# Tuning a nanobody against TonB

The target is TonB from Gammaproteobacteria: MKICLLTLVLLSGGVFATDSENCDSGFPISAARQGIEGFVQLGFDISTEGKPVNIKVIKSEPEGVFDAPAICALSKWQYKPKIVNGVAVTETGVKVQLDWDLE

The starting binder is a nanobody: QLQLVESGGGLVQPGGSLRLSCEASGFTFSIKSDAWYRQAPGKQRELVALITSGGAKLYADSVKGRFTISRDNAKNTVYLQMNSLRPEDTAIYYCAKSDGSYAQDYGPYWGKGTPVTVSS

Predicted starting complex, target first:
Amino acid sequence: MKICLLTLVLLSGGVFATDSENCDSGFPISAARQGIEGFVQLGFDISTEGKPVNIKVIKSEPEGVFDAPAICALSKWQYKPKIVNGVAVTETGVKVQLDWDLE
Amino acid sequence: QLQLVESGGGLVQPGGSLRLSCEASGFTFSIKSDAWYRQAPGKQRELVALITSGGAKLYADSVKGRFTISRDNAKNTVYLQMNSLRPEDTAIYYCAKSDGSYAQDYGPYWGKGTPVTVSS
Repeated sequence: MKICLLTLVLLSGGVFATDSENCDSGFPISAARQGIEGFVQLGFDISTEGKPVNIKVIKSEPEGVFDAPAICALSKWQYKPKIVNGVAVTETGVKVQLDWDLE
Repeated sequence: QLQLVESGGGLVQPGGSLRLSCEASGFTFSIKSDAWYRQAPGKQRELVALITSGGAKLYADSVKGRFTISRDNAKNTVYLQMNSLRPEDTAIYYCAKSDGSYAQDYGPYWGKGTPVTVSS
């Protein structure tokens, strides 16, 4: 039995401009023009601060088309840290799939 | 003030379908994502589906292949198409909008919720 609860938590703090803050998480223009849809499966850990870290592409279709915007989107998310005995711990082996379809 | 109104909930038999709508009215400058959450009695609120301003979609594992989030910007409306419904999908469903982060209860903008009951 596994309860997979995705809880997103924003930490109220100053955000410094970084390359990850300026990355483009949008639908790639060339893919949209060609009607290309797909997905990216990402593996990552959730830090003690609730931040996605160690982000890796597990699988993508088409290969390489949506990887960068998928990583960008995930890097901006906030999660509720895992608590064990009252202490925040790193949660490892988390997976998500981001889908890119045209409607 | 931005206001979100959910509709489309109700009672449905297992295997049935419902389409939830979340109509937005009012004004804001910087919505970055739209989401559907649900909360069953005695459980924590959980993310069901999310669509970013860039069009990426994410689904909870328990609803993948059965639920579809979509957005109609011309109508300021976000949809959740729920197919192959199961009793464990019974919950109050909330829409939410985020203006730049996903961290607090994934707001700050929430609707009042629309109840969905899946029962024979």

The site combines a target strand, Val96 to Trp100, with loops around Phe27 and from Trp77 to Lys80. The starting nanobody meets it mainly through its second binding loop, CDR2. Binder Gly54 and Lys57 form backbone hydrogen bonds with target Phe27 and Asp99, respectively, and Lys57 adds salt bridges to target Asp101 and Glu103. Binder Ala56 rests on target Trp100, while binder Leu58 lies against target Trp77, Val96 and Leu98.

Every structure and outcome here is a computational prediction, not an assay result. Residues are numbered sequentially along each chain, without an antibody scheme. Each step mutates the reference, the best design so far, and is compared with it.

1. The binder bearing G54R is predicted to engage TonB far less tightly than the reference. In CDR2, Gly54 hydrogen-bonds to the backbone of target Phe27, whereas the arginine variant has no reliable pose. Glycine allows close approaches and unusual backbone angles, either of which arginine may prevent.

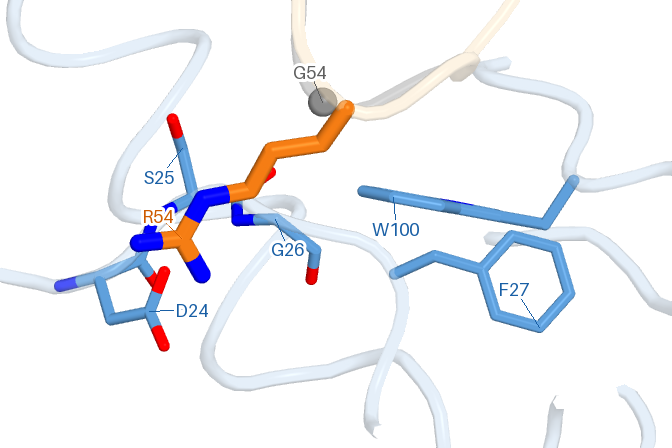
G54R overlaid on the earlier pose, with the old residue gray, the new one orange, and target residues, including Phe27 and Trp100, blue. Throughout, dashed lines are the polar contacts of just the one model drawn; the discussion ignores those that don't recur across predictions.

2. With G54M+Y106W, the modelled binder underperforms the reference by a wide margin. Methionine replaces the glycine beside target Phe27, and tryptophan enlarges a CDR3 tyrosine that only grazes target Gln78. No convincing complex emerges. Losing glycine is a plausible cause after step 1, but the mutations cannot be separated.

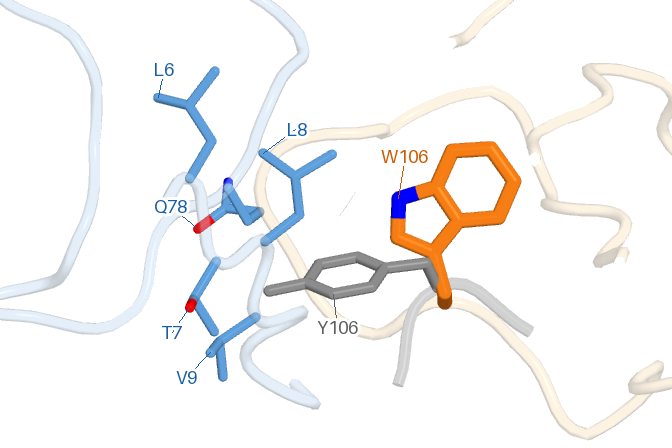
Y106W overlaid on the earlier pose, near target Leu6 to Val9 and Gln78.

3. The predicted affinity of Y102D+Y106E comes out far behind the reference. Both CDR3 tyrosines sit lightly on the target, Tyr102 by Lys76, Trp77 and Gln78, and Tyr106 by Gln78. Trading these rings for acids leaves the binder's placement uncertain, a larger effect than such faint contacts explain.

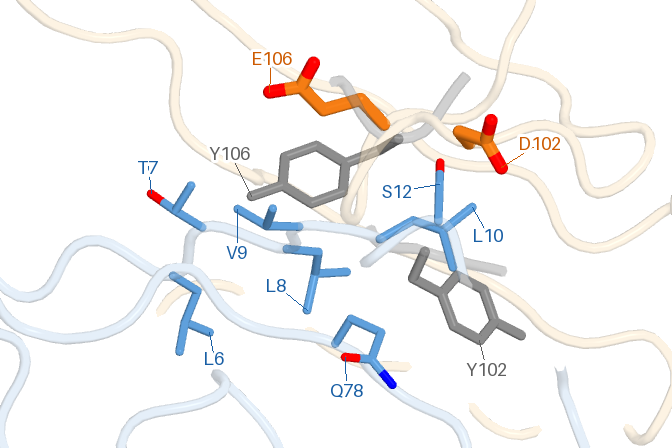
Y102D+Y106E overlaid on the earlier pose, with target residues including Leu8, Leu10 and Gln78.

4. Carrying Y106R, the nanobody is expected to be a much weaker binder than the reference. This mutation alone is enough to unsettle the pose, although Tyr106 merely brushes target Gln78. The tyrosine may help shape CDR3, a role that its target contacts would not reveal.

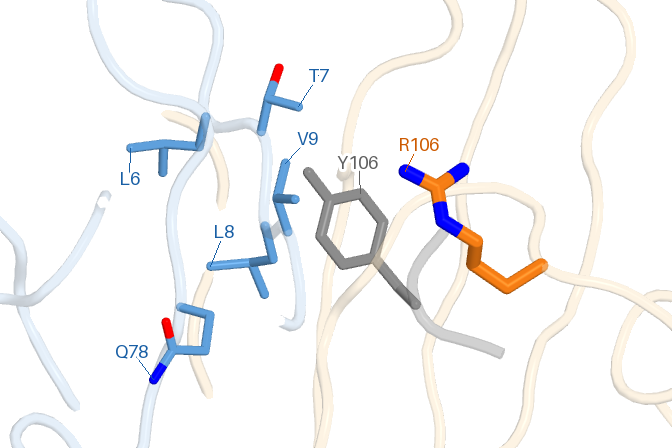
Y106R overlaid on the earlier pose, near target Leu6 to Val9 and Gln78.

5. The binder bearing K57E+A103I is predicted to hold TonB far less tightly than the reference. Glutamate puts a negative charge where Lys57 pairs with target Asp101 and Glu103, so repulsion is plausible. Isoleucine also adds bulk where CDR3's Ala103 skims target Gln78. With no dependable pose, either could be responsible.

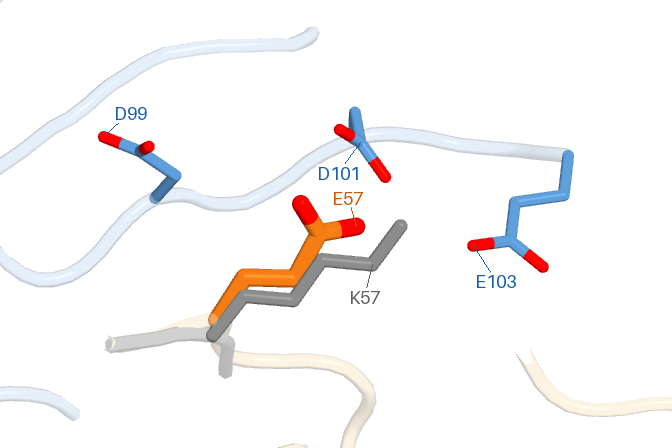
K57E overlaid on the earlier pose, beside target Asp99, Asp101 and Glu103.

6. With G54S+Y102F, the binder falls well short of the reference in the prediction. Serine adds a small side chain beside target Phe27, and phenylalanine removes a hydroxyl from the ring near target Lys76 to Gln78. Even these modest changes yield no settled complex. That fits a need for glycine at binder position 54, though Y102F may contribute.

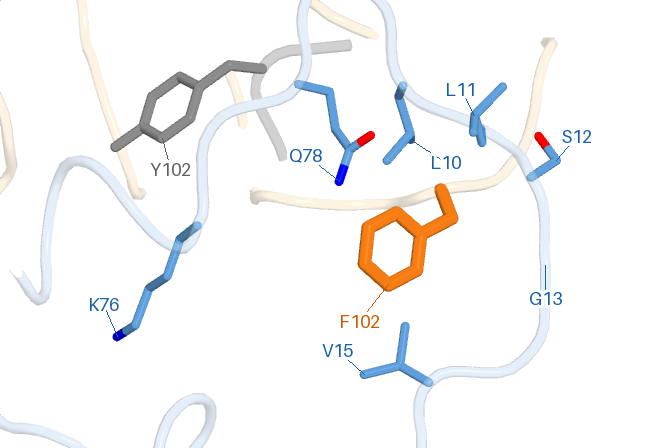
Y102F overlaid on the earlier pose, with target residues including Lys76 and Gln78.

7. The computed affinity of K57R+Q104Y lands far behind the reference. Arginine keeps the positive charge that suits target Asp101 and Glu103, and CDR3's Gln104 has no steady target contact to lose, yet the variant cannot be placed reliably. Either lysine's shape matters as well as its charge, or tyrosine disturbs CDR3, or perhaps both.

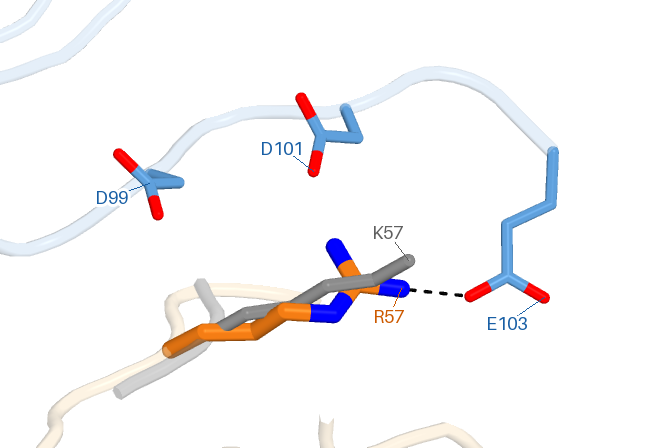
K57R with target Asp99, Asp101 and Glu103.

8. Carrying A103R, the nanobody is predicted to bind much more weakly than the reference. Ala103 makes only glancing contact with target Gln78, and a long, charged replacement leaves no clear pose. This CDR3 position may have room only for a small residue, which would also fit step 5. The starting design remains the reference.

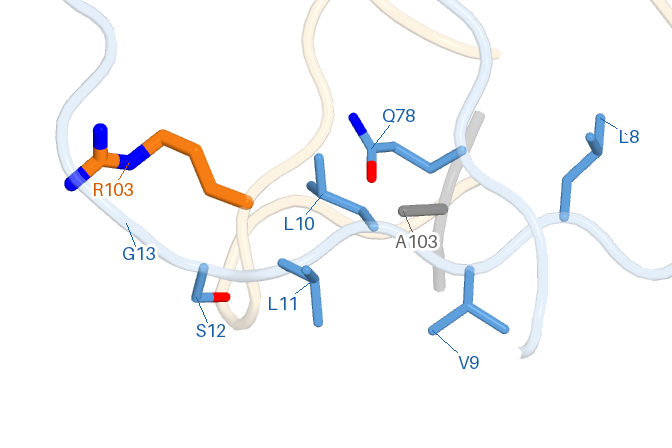
A103R overlaid on the earlier pose, near target Leu8 to Gly13 and Gln78.

9. The binder bearing L58N+S101D is predicted to engage TonB more tightly than the reference, and both mutations carry forward. In CDR2, Asn58 gives up leucine's packing on target Val96 and Leu98, keeps Trp77, and hydrogen-bonds to the backbone of Gln97. An amide suits the exposed backbone groups of a strand. In CDR3, the new Asp101 lightly touches target Lys76, Trp77 and Gln78, where serine had no steady contact. The pose also shifts, bringing binder Thr52 onto target Trp77 and binder Ala103 onto target Tyr79. The gain may come from this rearrangement, and neither mutation can be credited alone.

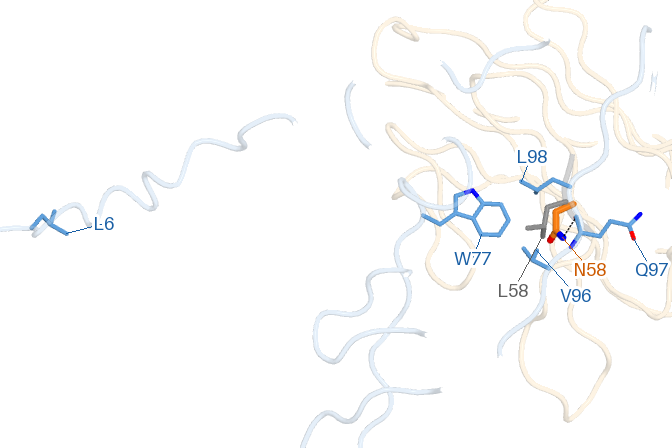
L58N with target Leu6, Trp77, Val96, Gln97 and Leu98.

10. With A56S+Q104P, the modelled binder greatly underperforms the new reference. In that reference, binder Ala56 nestles against target Leu98 and Trp100, and binder Gln104 lies on target Tyr79. The variant has no trustworthy pose. Serine's hydroxyl may be unwelcome on a hydrophobic patch, and proline may distort the CDR3 backbone.

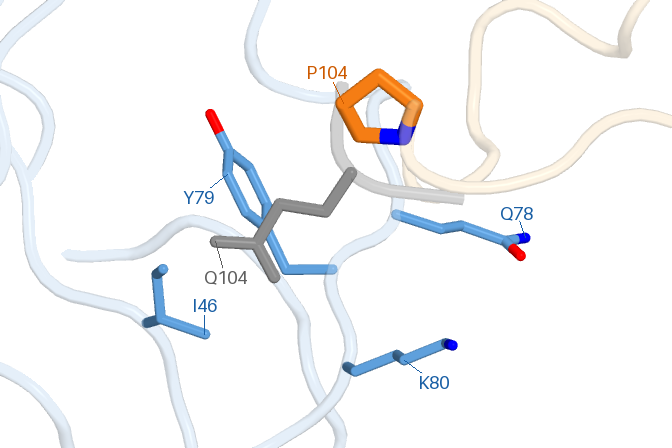
Q104P overlaid on the earlier pose, near target Gln78, Tyr79 and Lys80.

11. The predicted affinity of K57Y+Y102L comes out far behind the reference. Tyrosine cannot reproduce the salt bridges from binder Lys57 to target Asp101 and Glu103, while leucine removes the ring resting on target Gln78. The pose becomes uncertain. Lost charge could contribute, though the step 7 variant keeps that charge and also fares poorly.

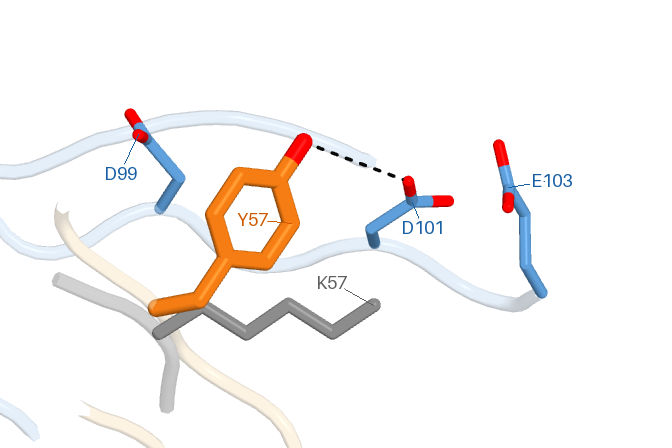
K57Y with target Asp99, Asp101 and Glu103.

12. Carrying A56Y+A103M, the nanobody is expected to be a far weaker binder than the reference. Both alanines fit against large target side chains, Ala56 against Leu98 and Trp100, and Ala103 against Trp77 and Tyr79. Enlarging them gives no credible complex, perhaps because the added bulk holds the surfaces apart.

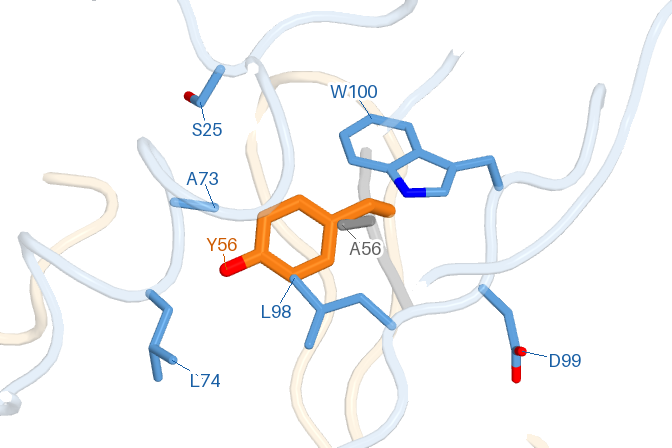
A56Y with target residues including Ala73, Leu98 and Trp100.

13. The binder bearing L50P+D105P is modelled as gripping TonB far less tightly than the reference. CDR2's Leu50 sits against target Trp77, and CDR3's Asp105 against target Lys80. With prolines there, no pose is dependable. Proline restricts the backbone and removes its amide hydrogen, so the damage may extend beyond those contacts.

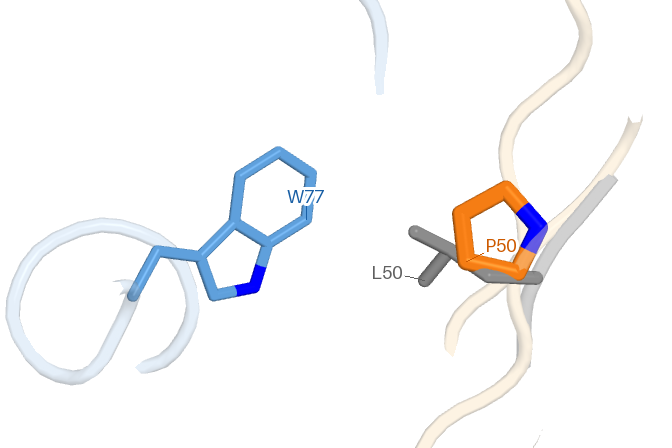
L50P overlaid on the earlier pose, beside target Trp77.

14. With T52L+S53A, the binder is predicted to outperform the reference, and both CDR2 mutations are kept. Leu52 retains threonine's contact with target Trp77 and also reaches Leu98. Ala53 gives up serine's faint touch on target Ser25, and binder Asp101 now settles against target Trp77. Fuller hydrophobic packing by leucine is a reasonable explanation, although the alanine's share is unknown.

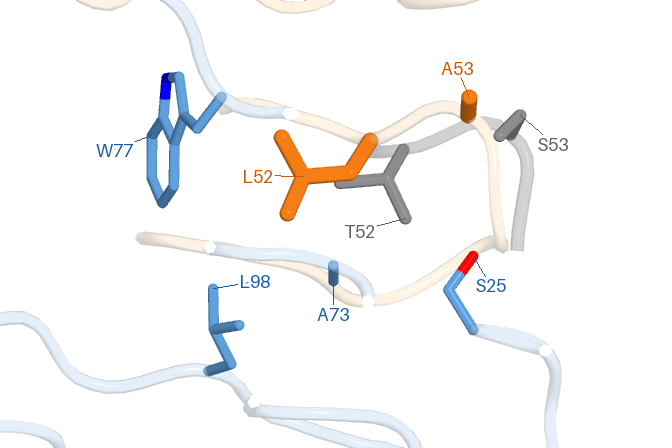
T52L+S53A with target Ser25, Ala73, Trp77 and Leu98.

15. The computed affinity of Y59H+Y102F falls behind the reference. Locally, little changes: CDR2's His59 still brushes target Asp99 but no longer target Asp101, and Phe102 lies on target Gln78 as tyrosine does. Elsewhere, binder Leu50, Asn58 and Asp101 all lose their packing against target Trp77. That loosening may explain the decline, but it cannot be traced to either mutation.

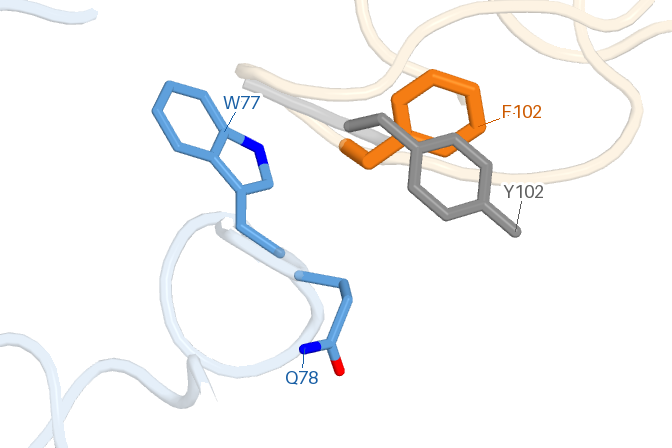
Y102F with target Trp77 and Gln78.

16. Carrying A56K+Y102F, the nanobody is predicted to bind far more weakly than the reference. Binder Ala56 rests on target Trp100 and binder Tyr102 on target Gln78, but the variant finds no convincing placement. Since Y102F is compatible with a pose in step 15, suspicion falls on the long, charged lysine, although it is not tested alone.

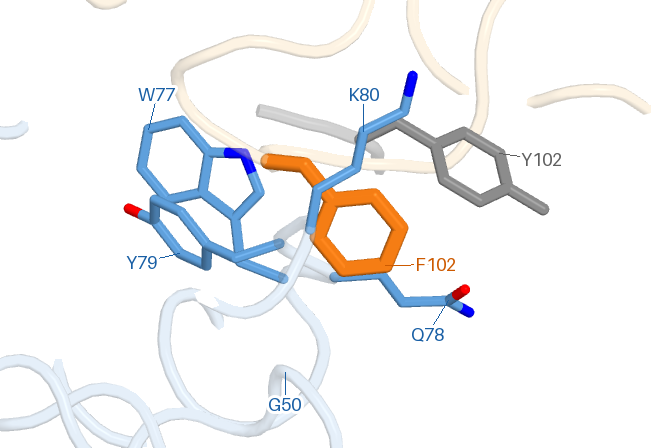
Y102F overlaid on the earlier pose, near target Trp77 to Lys80.

17. The binder bearing Y102R is predicted to engage TonB about as tightly as the reference. Arginine preserves the packing on target Gln78 and adds a hydrogen bond to it, so an aromatic ring seems unnecessary here. The cost of ordering a flexible side chain may offset the new bond. The reference keeps Tyr102.

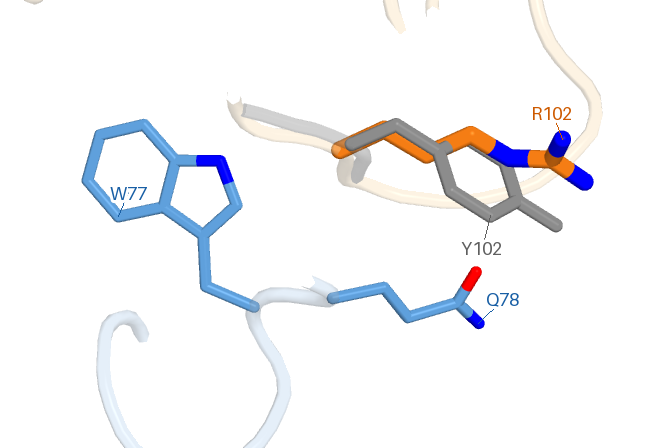
Y102R with target Trp77 and Gln78.

18. With D105G, the modelled binder underperforms the reference. Binder Asp105 lies against target Lys80 and forms a salt bridge with it, while glycine makes no lasting contact. Binder Gln104 also slips off target Tyr79. The aspartate appears to supply a matching charge and steady this stretch of CDR3, and it stays.

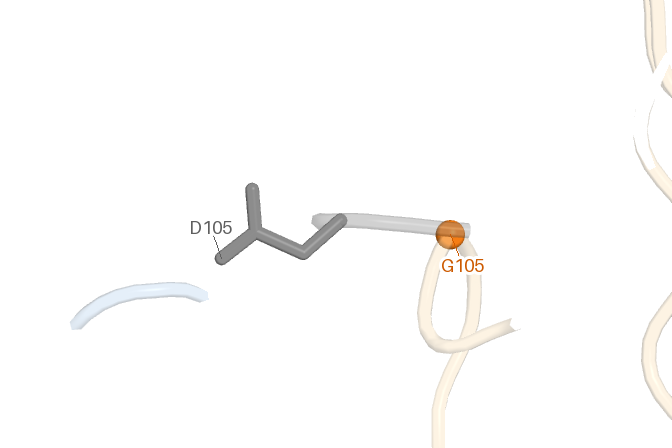
D105G, with the old binder overlaid on the new pose and no target residue close enough to draw.

19. The predicted affinity of L50I comes out ahead of the reference, and the mutation is kept. Leucine and isoleucine both press against target Trp77 from CDR2, so the contacts alone do not explain the gain. Isoleucine branches closer to the backbone, which may improve the fit against the ring or stiffen the binder locally.

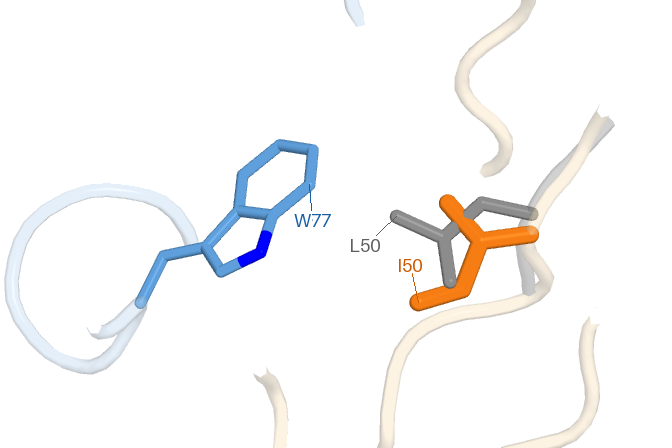
L50I with target Trp77.

The best design of the series carries L50I+T52L+S53A+L58N+S101D. Its interface is modelled with confidence, and it is predicted to bind far better than the start.

Its sequence is: QLQLVESGGGLVQPGGSLRLSCEASGFTFSIKSDAWYRQAPGKQRELVAIILAGGAKNYADSVKGRFTISRDNAKNTVYLQMNSLRPEDTAIYYCAKSDGDYAQDYGPYWGKGTPVTVSS

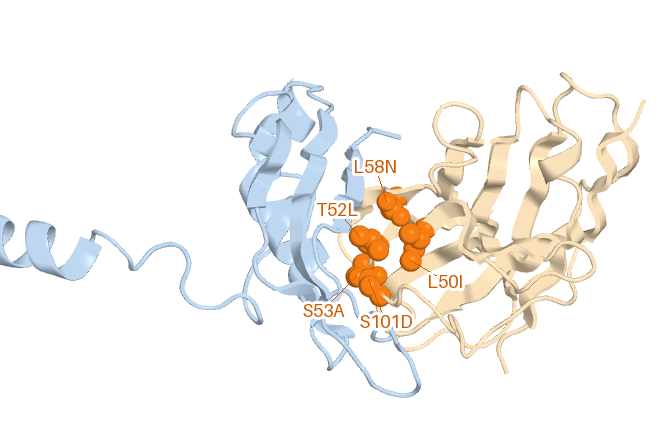
The whole final complex, with TonB pale blue, the nanobody pale orange, and side chains that differ from the start shown as orange spheres.

So what does TonB want from a binder? The predictions favor close packing around target Trp77, which binder Ile50, Leu52, Asn58, Asp101 and Ala103 all touch. Branched hydrophobic side chains suit binder positions 50 and 52, with Leu52 extending to target Leu98. Along the target strand, the favored binder has a small Ala56 against Trp100 and an Asn58 that hydrogen-bonds to the Gln97 backbone. Between them, binder Lys57 pairs with the backbone of target Asp99 and forms a salt bridge with target Asp101.

CDR3 holds the target loop from Trp77 to Lys80. Binder Asp101 and Ala103 make backbone hydrogen bonds with target Gln78, and either tyrosine or arginine at binder position 102 can lie against it. Binder Gln104 bonds to the backbone of target Lys80, whose charge is best met by keeping binder Asp105.

The predictions argue against arginine at binder positions 54, 103 and 106, and glycine at 105. With less certainty, because the evidence comes from paired mutations, they also discourage other replacements of Gly54 and Tyr106, bulk at 103, larger or polar residues at 56, substitutes for Lys57, and prolines at the interface.